# Nanobody design against a Bacillus DNA primase/nucleoside triphosphatase C-terminal domain-containing protein

The target, a Bacillus DNA primase/nucleoside triphosphatase C-terminal domain-containing protein: MNNEVVRSKLTEIKKLKKIIAEYENKSRKRNTQDIRSVQVFINSNYEKSFYNDTEKFVDLYNEYKEWCKENEDMYRFSVISFEYYLHDLGFDIRKVSRSSNKFVFGIRKKGDSIAPKTNL

The starting nanobody, numbered sequentially along the chain: QVQLQESGGGSVQPGGSLTLSCAASGYTDNIIDMGWFRQAPGKENEGVAAIEKSRGITTYADSVKGRFTISRDNAKDTVYLRMNSLKPEDTAIYYCASWVLDSSRDEIIAYWGQGTQVTVSS

Predicted complex (target, then binder):
């Protein structure tokens, strides 16, 4: 085997080792994200409230996604997992009659009034 | 639009009982929940009890659990609040509230009644 072929193989091995090391670093960074992100999001921005207080589920999930962009140490869950963790936190989530949306019940944004808005 | 009319308020001695009524009228088909809030002088409104239309699930504030009972008459679109073992701290204006789906905006909107006074004094 001549010296040019050996040098070429060694160069290729060095490139592959670098690629593998970069992949392993990305995997470690992903594994260090905080998986309590739903609980932290809710406890930071919302509180349990009287049953009649509601949030539209899709709006709450969209807020969570935007919050995760600003909190990069937090693992962003899928919408299915987000709903599971809201149930685990004790919130009732359901479609109401004649609506195309699910609503989260018993939840209120911190700082909001506890009285319902009136149309009178 | 939904209109709410409360009745049944009054004065009682500590340990007494009252039953409040709230009749809903207008476009009541989209009512999801009905309930009661109260406001004492100088205090914030607080939720007291609620009942959902579809499943009949009830919710109570901790301060009234075991003493108050909410119920619904589906045929009349009327909710009741039976208040037993009344205490001076239950003195407040009691407001009926109704959560209604606005299907055109796909939003839940609350309507309030005018309130009824409950006074508990020795």
């Amino acid at each position: 085997m001549n010296n040019e072929v050996v040098r070429s193989k060694l160069t290729e091995i060095k490139k592959l080792k670098k690629i593998i090391a970069e992949y392993e670093n990305k995997s470690r960074k992903r594994n260090t994200q905080d998986i309590r992100s739903v609980q932290v999001f809710i406890n930071s921005n919302y509180e349990k409230s009287f049953y009649n207080d509601t949030e539209k589920f899709v709006d709450l999930y969209n807020e969570y996604k935007e919050w995760c962009k600003e909190n990069e140490d937090m693992y962003r869950f899928s919408v299915i997992s987000f709903e599971y963790y809201l149930h685990d936190l004790g919130f009732d989530i359901r479609k109401v009659s004649r609506s195309s949306n699910k609503f989260v019940f018993g939840i209120r944004k911190k700082g909001d009034s506890i009285a319902p808005k009136t149309n009178l | 639009q939904v209109q709410l009319q409360e009745s049944g308020g009054g004065s009682v001695q500590p340990g007494g009982s009252l039953t409040l009524s709230c009749a809903a009228s207008g476009y009541t088909d989209n009512i999801i929940d009905m309930g009661w809030f109260r406001q004492a002088p100088g205090k914030e409104n607080e939720g007291v009890a609620a009942i959902e239309k579809s499943r009949g699930i009830t919710t109570y504030a901790d301060s009234v659990k075991g003493r108050f009972t909410i119920s619904r008459d589906n045929a009349k679109d009327t909710v009741y609040l039976r208040m037993n073992s009344l205490k001076p701290e239950d003195t407040a204006i009691y407001y009926c509230a109704s959560w209604v789906l606005d299907s055109s905006r796909d939003e839940i909107i609350a309507y309030w009644g005018q309130g009824t006074q409950v006074t508990v004094s020795s």

All structures and binding outcomes here are computed, with no affinity measurements behind them.

## Variant 1

N to G at position 30 (CDR1), R to D at 55 (CDR2) and L to Y at 101 (CDR3) make a much poorer predicted binder. In the starting design, our first template, N30 hydrogen-bonds to target R98, R55 forms a salt bridge with target D92 beside the like-charged R94, and L101 rests against target R98 and S99. The variant has no reliable placement, so the responsible mutation cannot be identified.

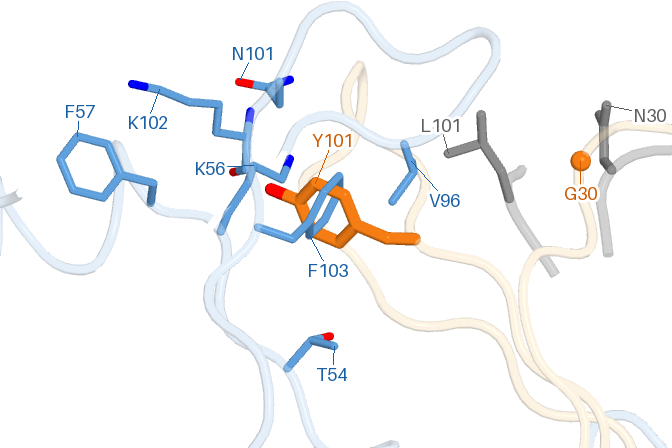
L to Y at 101 and N to G at 30, overlaid on the template's pose, with old side chains gray, new ones orange and target residues, including V96, N101 and F103, blue. Only one of the repeated predictions is pictured each time, with dashes for its possible hydrogen bonds; the text goes by what most predictions agree on, which may be fewer bonds.

## Variant 2

With R to K at position 55 and I to P at 109 (CDR3), predicted affinity is far lower. Lysine keeps the charge that pairs with target D92, and I109 has no lasting target contact, yet no convincing complex emerges. Proline may distort CDR3, or lysine may substitute poorly for arginine.

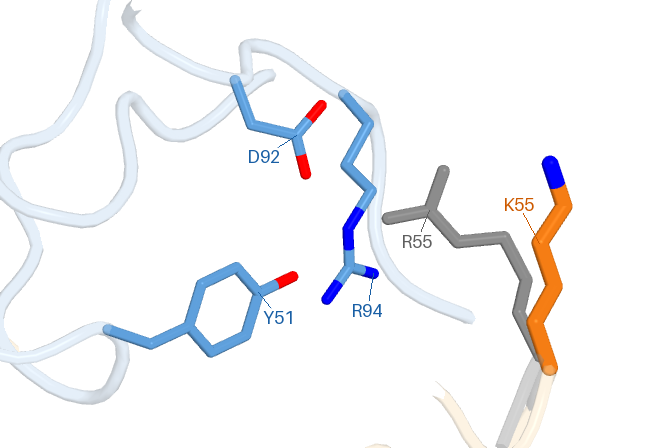
R to K at 55, overlaid on the template's pose, near target Y51, D92 and R94.

## Variant 3

S to K at position 54 (CDR2) with I to Y at 108 (CDR3) comes out ahead in the prediction. Position 54 has no persistent contact either way. I108 lies against target T54 and F103; tyrosine keeps both, reaches V96 and hydrogen-bonds to N52. A broad ring with a polar tip plausibly suits this hydrophobic patch and its polar rim, though its contribution is not isolated.

The gain comes despite the loss of the salt bridges from binder E52 to target R94 and binder R55 to target D92, which suggests they are dispensable. This variant becomes the template.

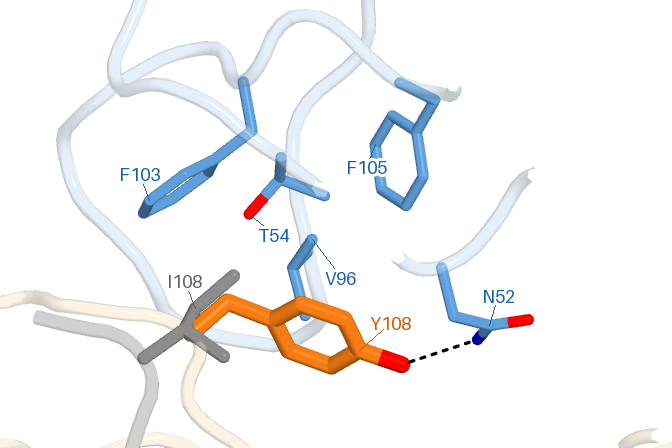
I to Y at 108, with target N52, T54, V96, F103 and F105.

## Variant 4

L to Y at position 101 and I to L at 109 are predicted to be severely damaging. In the template, L101 contacts target S99 and I109 makes no regular contact. The variant cannot be placed with confidence, and these sparse contacts do not explain why.

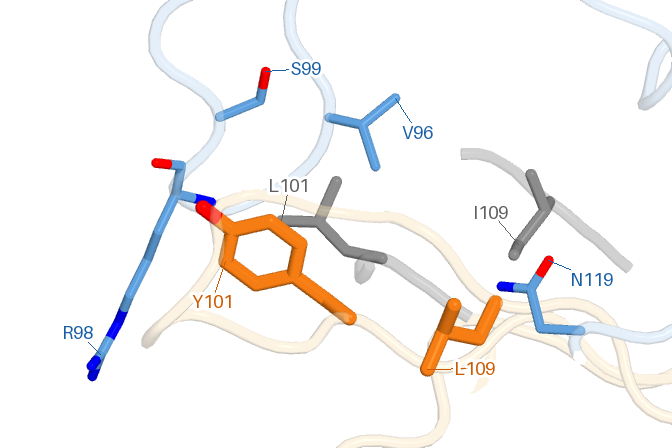
L to Y at 101 and I to L at 109, overlaid on the template's pose, with target V96, R98, S99 and N119.

## Variant 5

T to F at position 59 (CDR2) and Y to L at 111 (CDR3) fall far behind in the prediction. T59 sits against target F50 and Y51, and Y111 against target T118 and N119. No dependable pose remains. Phenylalanine could crowd the target's aromatic pair, or the smaller leucine could leave the end of CDR3 poorly supported.

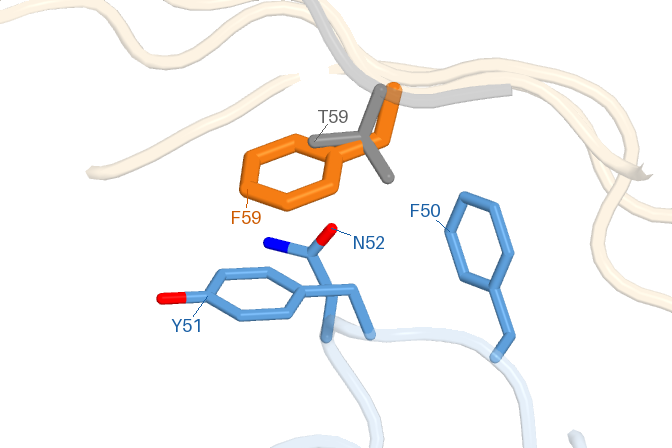
T to F at 59, overlaid on the template's pose, beside target F50, Y51 and N52.

## Variant 6

Three CDR3 mutations, L to Y at position 101, E to H at 107 and A to R at 110, are computed to be favorable. Y101 exchanges leucine's contact with target S99 for the hydrophobic V96 and F103. Position 107 stays peripheral, with histidine just grazing target K56. A110 only brushes target P116 and K117, whereas R110 forms salt bridges with target D53 and D112, a good charge match despite the nearby target R108.

The pose shifts. Binder I32 moves from target V96 to N52, and T59 leaves target Y51. In the framework, F37 meets target R108 and N45 hydrogen-bonds to the backbone of target D112. Y101 also appears in variants 1 and 4, so its effect probably depends on the accompanying mutations. All three changes enter the template.

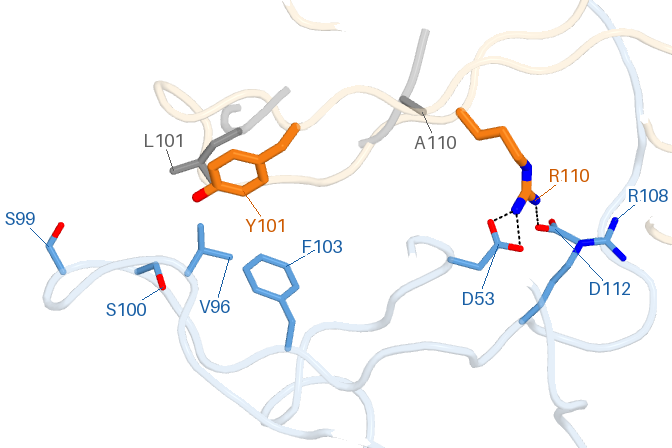
L to Y at 101 and A to R at 110, with target D53, V96, F103, R108 and D112.

## Variant 7

D to E at position 33 (CDR1) and R to Q at 110 leave predicted affinity much lower. D33 hydrogen-bonds to target N52, and R110 pairs with target D53 and D112. The variant finds no credible pose. Neutral glutamine cannot replace those salt bridges, and the longer glutamate may fit poorly beside N52; either could contribute.

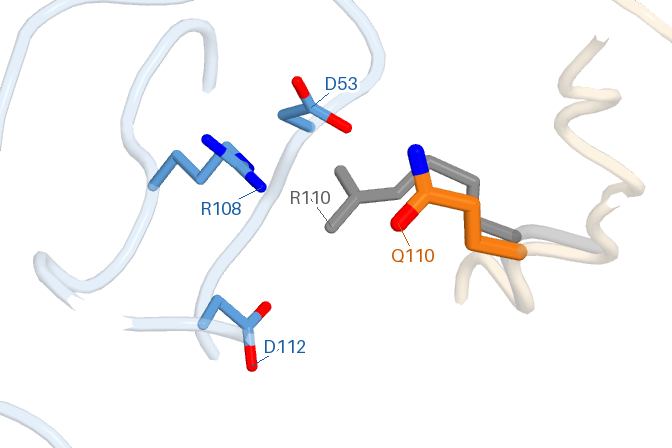
R to Q at 110, overlaid on the template's pose, among target D53, R108 and D112.

## Variant 8

D to S at position 33 and I to A at 57 (CDR2) give a better predicted binder. Serine preserves the hydrogen bond to target N52, while neither residue at 57 engages the target consistently. The contacts therefore leave the gain unexplained, although a small neutral partner for N52 may be easier to bury than a carboxylate. Both mutations are carried into the template.

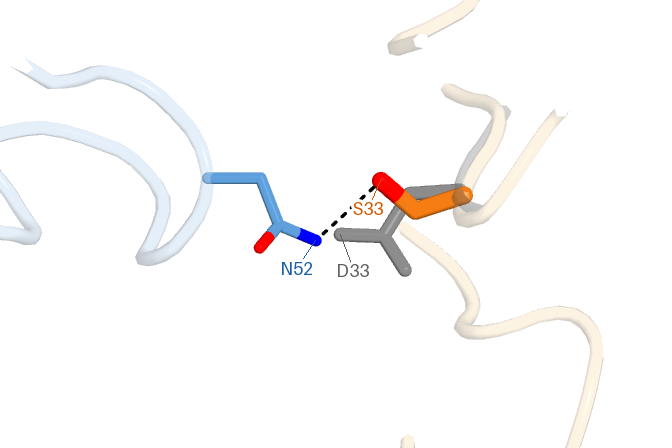
D to S at 33, beside target N52.

## Variant 9

A to G at position 50 (CDR2) and Y to F at 101 are computed to be strongly unfavorable. A50 touches target F50, and Y101 lies against target V96 and F103. Removing just a methyl and a hydroxyl leaves no trustworthy complex. Glycine may open a gap against F50 or loosen the binder's strand, but the hydroxyl could matter too.

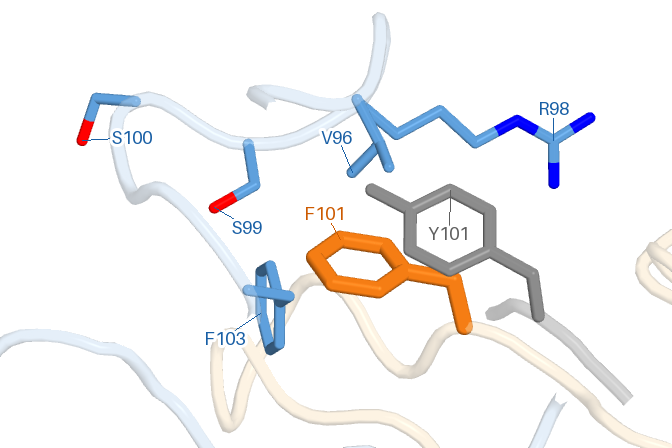
Y to F at 101, near target V96, S99 and F103.

## Variant 10

I to T at position 32 (CDR1) and Y to W at 101 come out behind in the prediction. T32 hydrogen-bonds to target N52, where isoleucine makes a nonpolar contact. W101 keeps target F103 but trades V96 for R98 and S99. Binder D106 also rearranges, leaving target S100 and N101 for a salt bridge with K56 and a hydrogen bond to S99. The larger indole may displace this part of CDR3, and the new polar contacts apparently do not compensate.

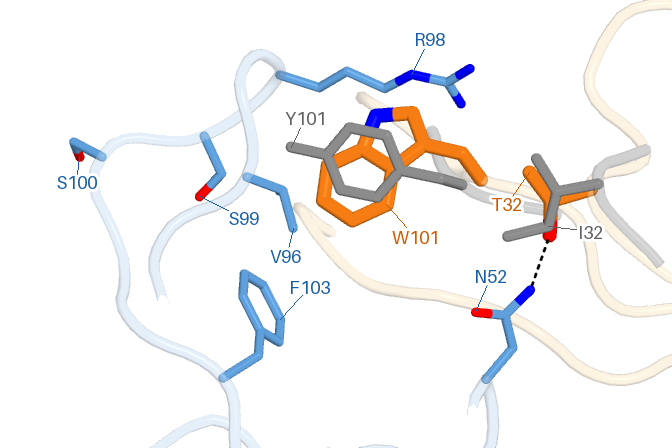
Y to W at 101 and I to T at 32, with target N52, V96, R98, S99 and F103.

## Variant 11

Y to F at position 101 and D to E at 106 (CDR3) are predicted to be highly damaging. D106 nestles against target S100, N101 and F103, hydrogen-bonding to both the side chain and backbone of N101. E106 loses all of this and touches only S99. Binder F101 retains target V96, but both it and Y108 lose target F103, which binder H107 now contacts.

Glutamate's extra methylene probably spoils the hydrogen-bond geometry. However, F101 is shared with variant 9, so it may bear some of the cost.

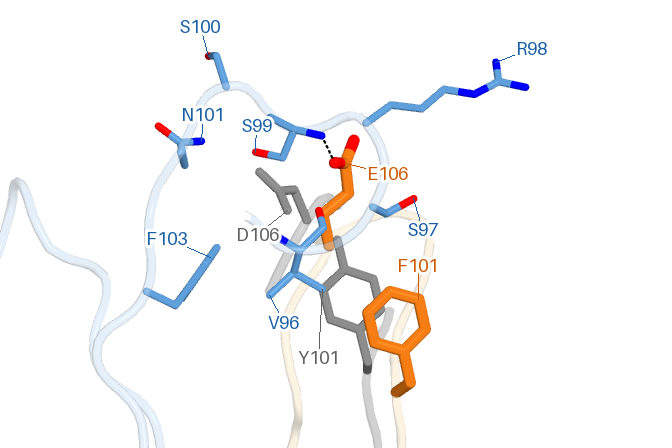
D to E at 106 and Y to F at 101, with target V96, S99, S100, N101 and F103.

## Variant 12

With S to H at position 33 and Y to G at 101, the design is a far poorer predicted binder. No well-defined pose is found. Histidine may be too bulky where serine hydrogen-bonds to target N52, and glycine removes the ring that covers target V96 and F103.

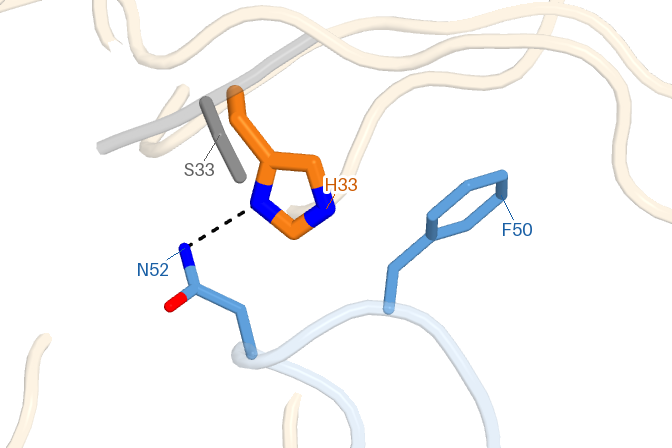
S to H at 33, near target F50 and N52.

## Variant 13

R to D at position 55 and Y to I at 108 lower predicted affinity sharply. Position 55 has no stable target contact before or after. Y108 now spans target T54, V96, F103 and F105, and isoleucine fails to reach F105. The pose shifts, breaking the contacts of binder F37 and N45 with target R108 and returning binder I32 from target N52 to V96. The lost ring is the likelier cause, though an indirect effect of D55 remains possible.

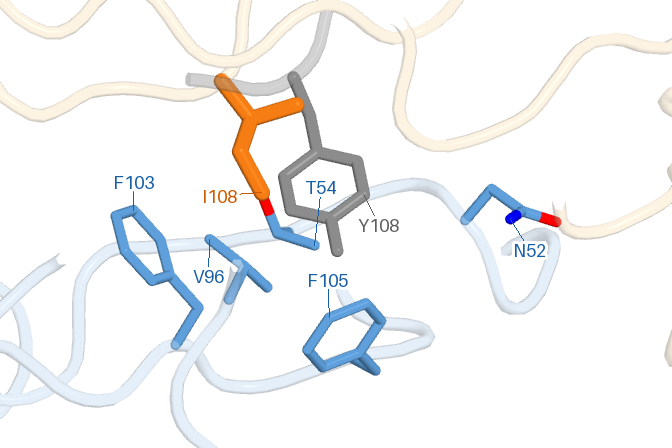
Y to I at 108, with target T54, V96, F103 and F105.

## Variant 14

I to L at position 32, T to A at 59 and Y to R at 108 come out far behind in the prediction. The template's residues contact target N52, F50 and the patch around F103, respectively, and the variant has no reliable binding mode. Putting arginine's charge on that largely hydrophobic patch is a plausible cost, but the other mutations may add to it.

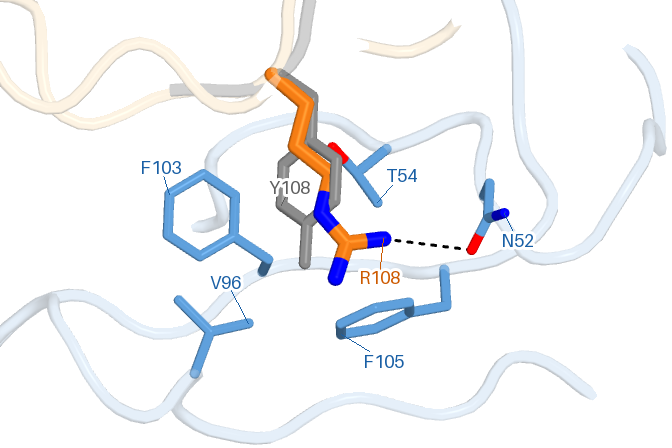
Y to R at 108, with target N52, T54, V96, F103 and F105.

## Variant 15

W to L at position 99, Y to R at 101 and R to H at 110, all in CDR3, are computed to be very unfavorable. W99 lies across target F50, N52 and D53 and hydrogen-bonds to D53, which leucine's side chain cannot do. R101 brings charge to the site by target V96 and F103, while the shorter, mostly neutral H110 is unlikely to sustain arginine's salt bridges. Without a convincing pose, these effects cannot be separated.

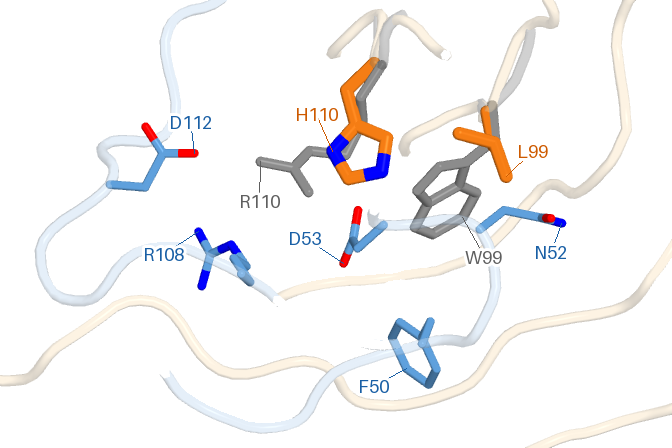
R to H at 110 and W to L at 99, overlaid on the template's pose, with target F50, N52, D53 and D112.

## Variant 16

Y to I at position 108 with R to P at 110 makes a much weaker predicted binder. I108 again misses target F105, and P110 gives up the salt bridges to target D53 and D112 without a replacement. The binder shifts, and its F37 and N45 disengage from target R108. The salt bridge from binder E52 to target R94 returns, evidently without making up the loss.

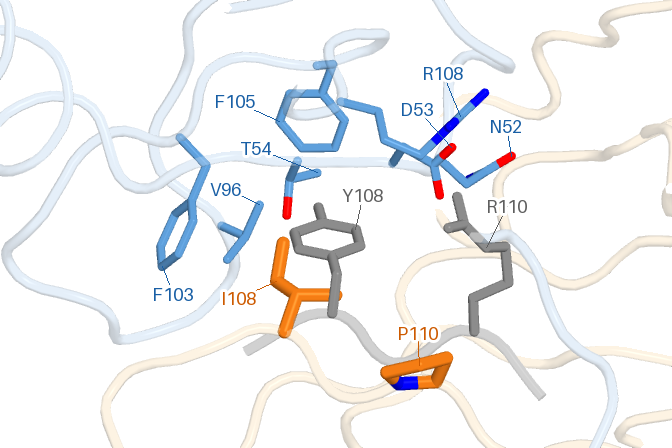
Y to I at 108 and R to P at 110, with target D53, F103, F105 and R108.

## Variant 17

For H to R at position 107, Y to F at 108 and R to A at 110, predicted affinity is far lower. R107 is as marginal as histidine, only skimming target F103, and F108 preserves tyrosine's contacts with target T54, V96, F103 and F105. A110, however, holds nothing, and the pose again moves off target R108. Since the aromatic contacts survive, the missing R110 salt bridges are the most likely explanation.

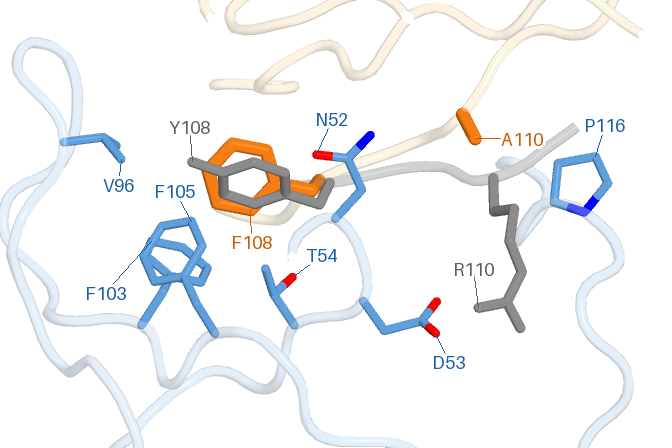
Y to F at 108 and R to A at 110, with target D53, T54, V96, F103 and F105.

## Variant 18

H to R at position 107, Y to I at 108 and R to Q at 110 are predicted to be damaging. I108 loses target F105, and Q110 replaces the salt bridges with glancing contacts to target N52, D53 and A115. In the shifted pose, binder F37 and N45 leave target R108, but N45 hydrogen-bonds to the backbone of target I114 and A115, and binder R107 forms a salt bridge with target D59. These new interactions may explain why the setback is smaller than in variants 16 and 17.

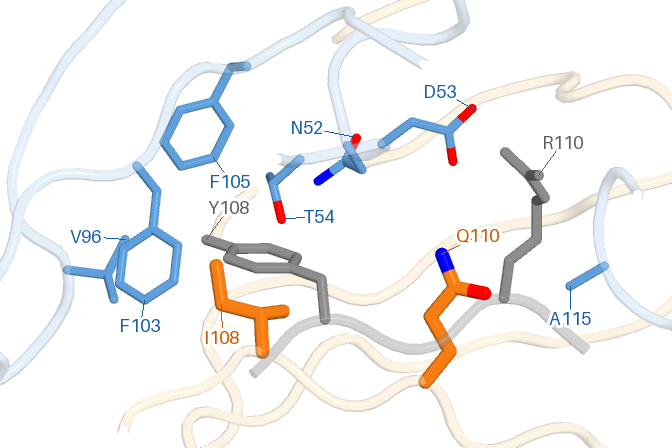
Y to I at 108 and R to Q at 110, with target N52, D53, F103, F105 and A115.

## The best design and what the target favors

Variant 8 is the best overall and a far better predicted binder than the start, although its modelled interface is only moderately confident. It accumulates the mutations of variants 3, 6 and 8: S33, K54, A57, Y101, H107, Y108 and R110.

Its sequence: QVQLQESGGGSVQPGGSLTLSCAASGYTDNIISMGWFRQAPGKENEGVAAIEKKRGATTYADSVKGRFTISRDNAKDTVYLRMNSLKPEDTAIYYCASWVYDSSRDHYIRYWGQGTQVTVSS

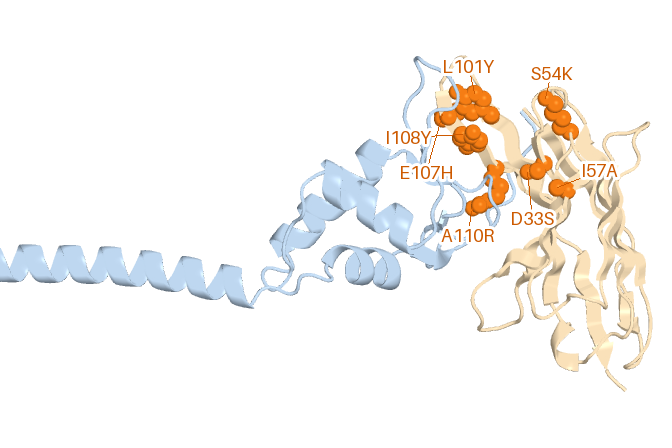
The final complex, with the target pale blue, the binder pale orange and side chains that differ from the start as orange spheres.

The predictions favor an interface led by CDR3, with the caveat that no mutation is tested alone. Tyrosines at binder positions 101 and 108 cover target V96 and F103, with Y108 extending to T54 and F105. Arginine at 110 pairs with target D53 and D112, and the short aspartate at 106 hydrogen-bonds to target N101. Binder W99 spans target F50, N52 and D53.

Around this core, the favored arrangement has isoleucine at 32 and a small hydrogen-bonding serine at 33 against target N52, with the compact A50 and T59 against target F50. The binder's framework also participates: F37 and N45 meet target R108, while Y95 and W112 lie along the target stretch from I114 to P116. Positions 54, 57 and 107 make little direct contact.

On these predictions, avoid removing the positive charge at 110, replacing either tyrosine, even with phenylalanine, or lengthening the side chains at 33 and 106. Position 109 also deserves caution, since both variants that alter it lose their pose even though it has no lasting contact with the target.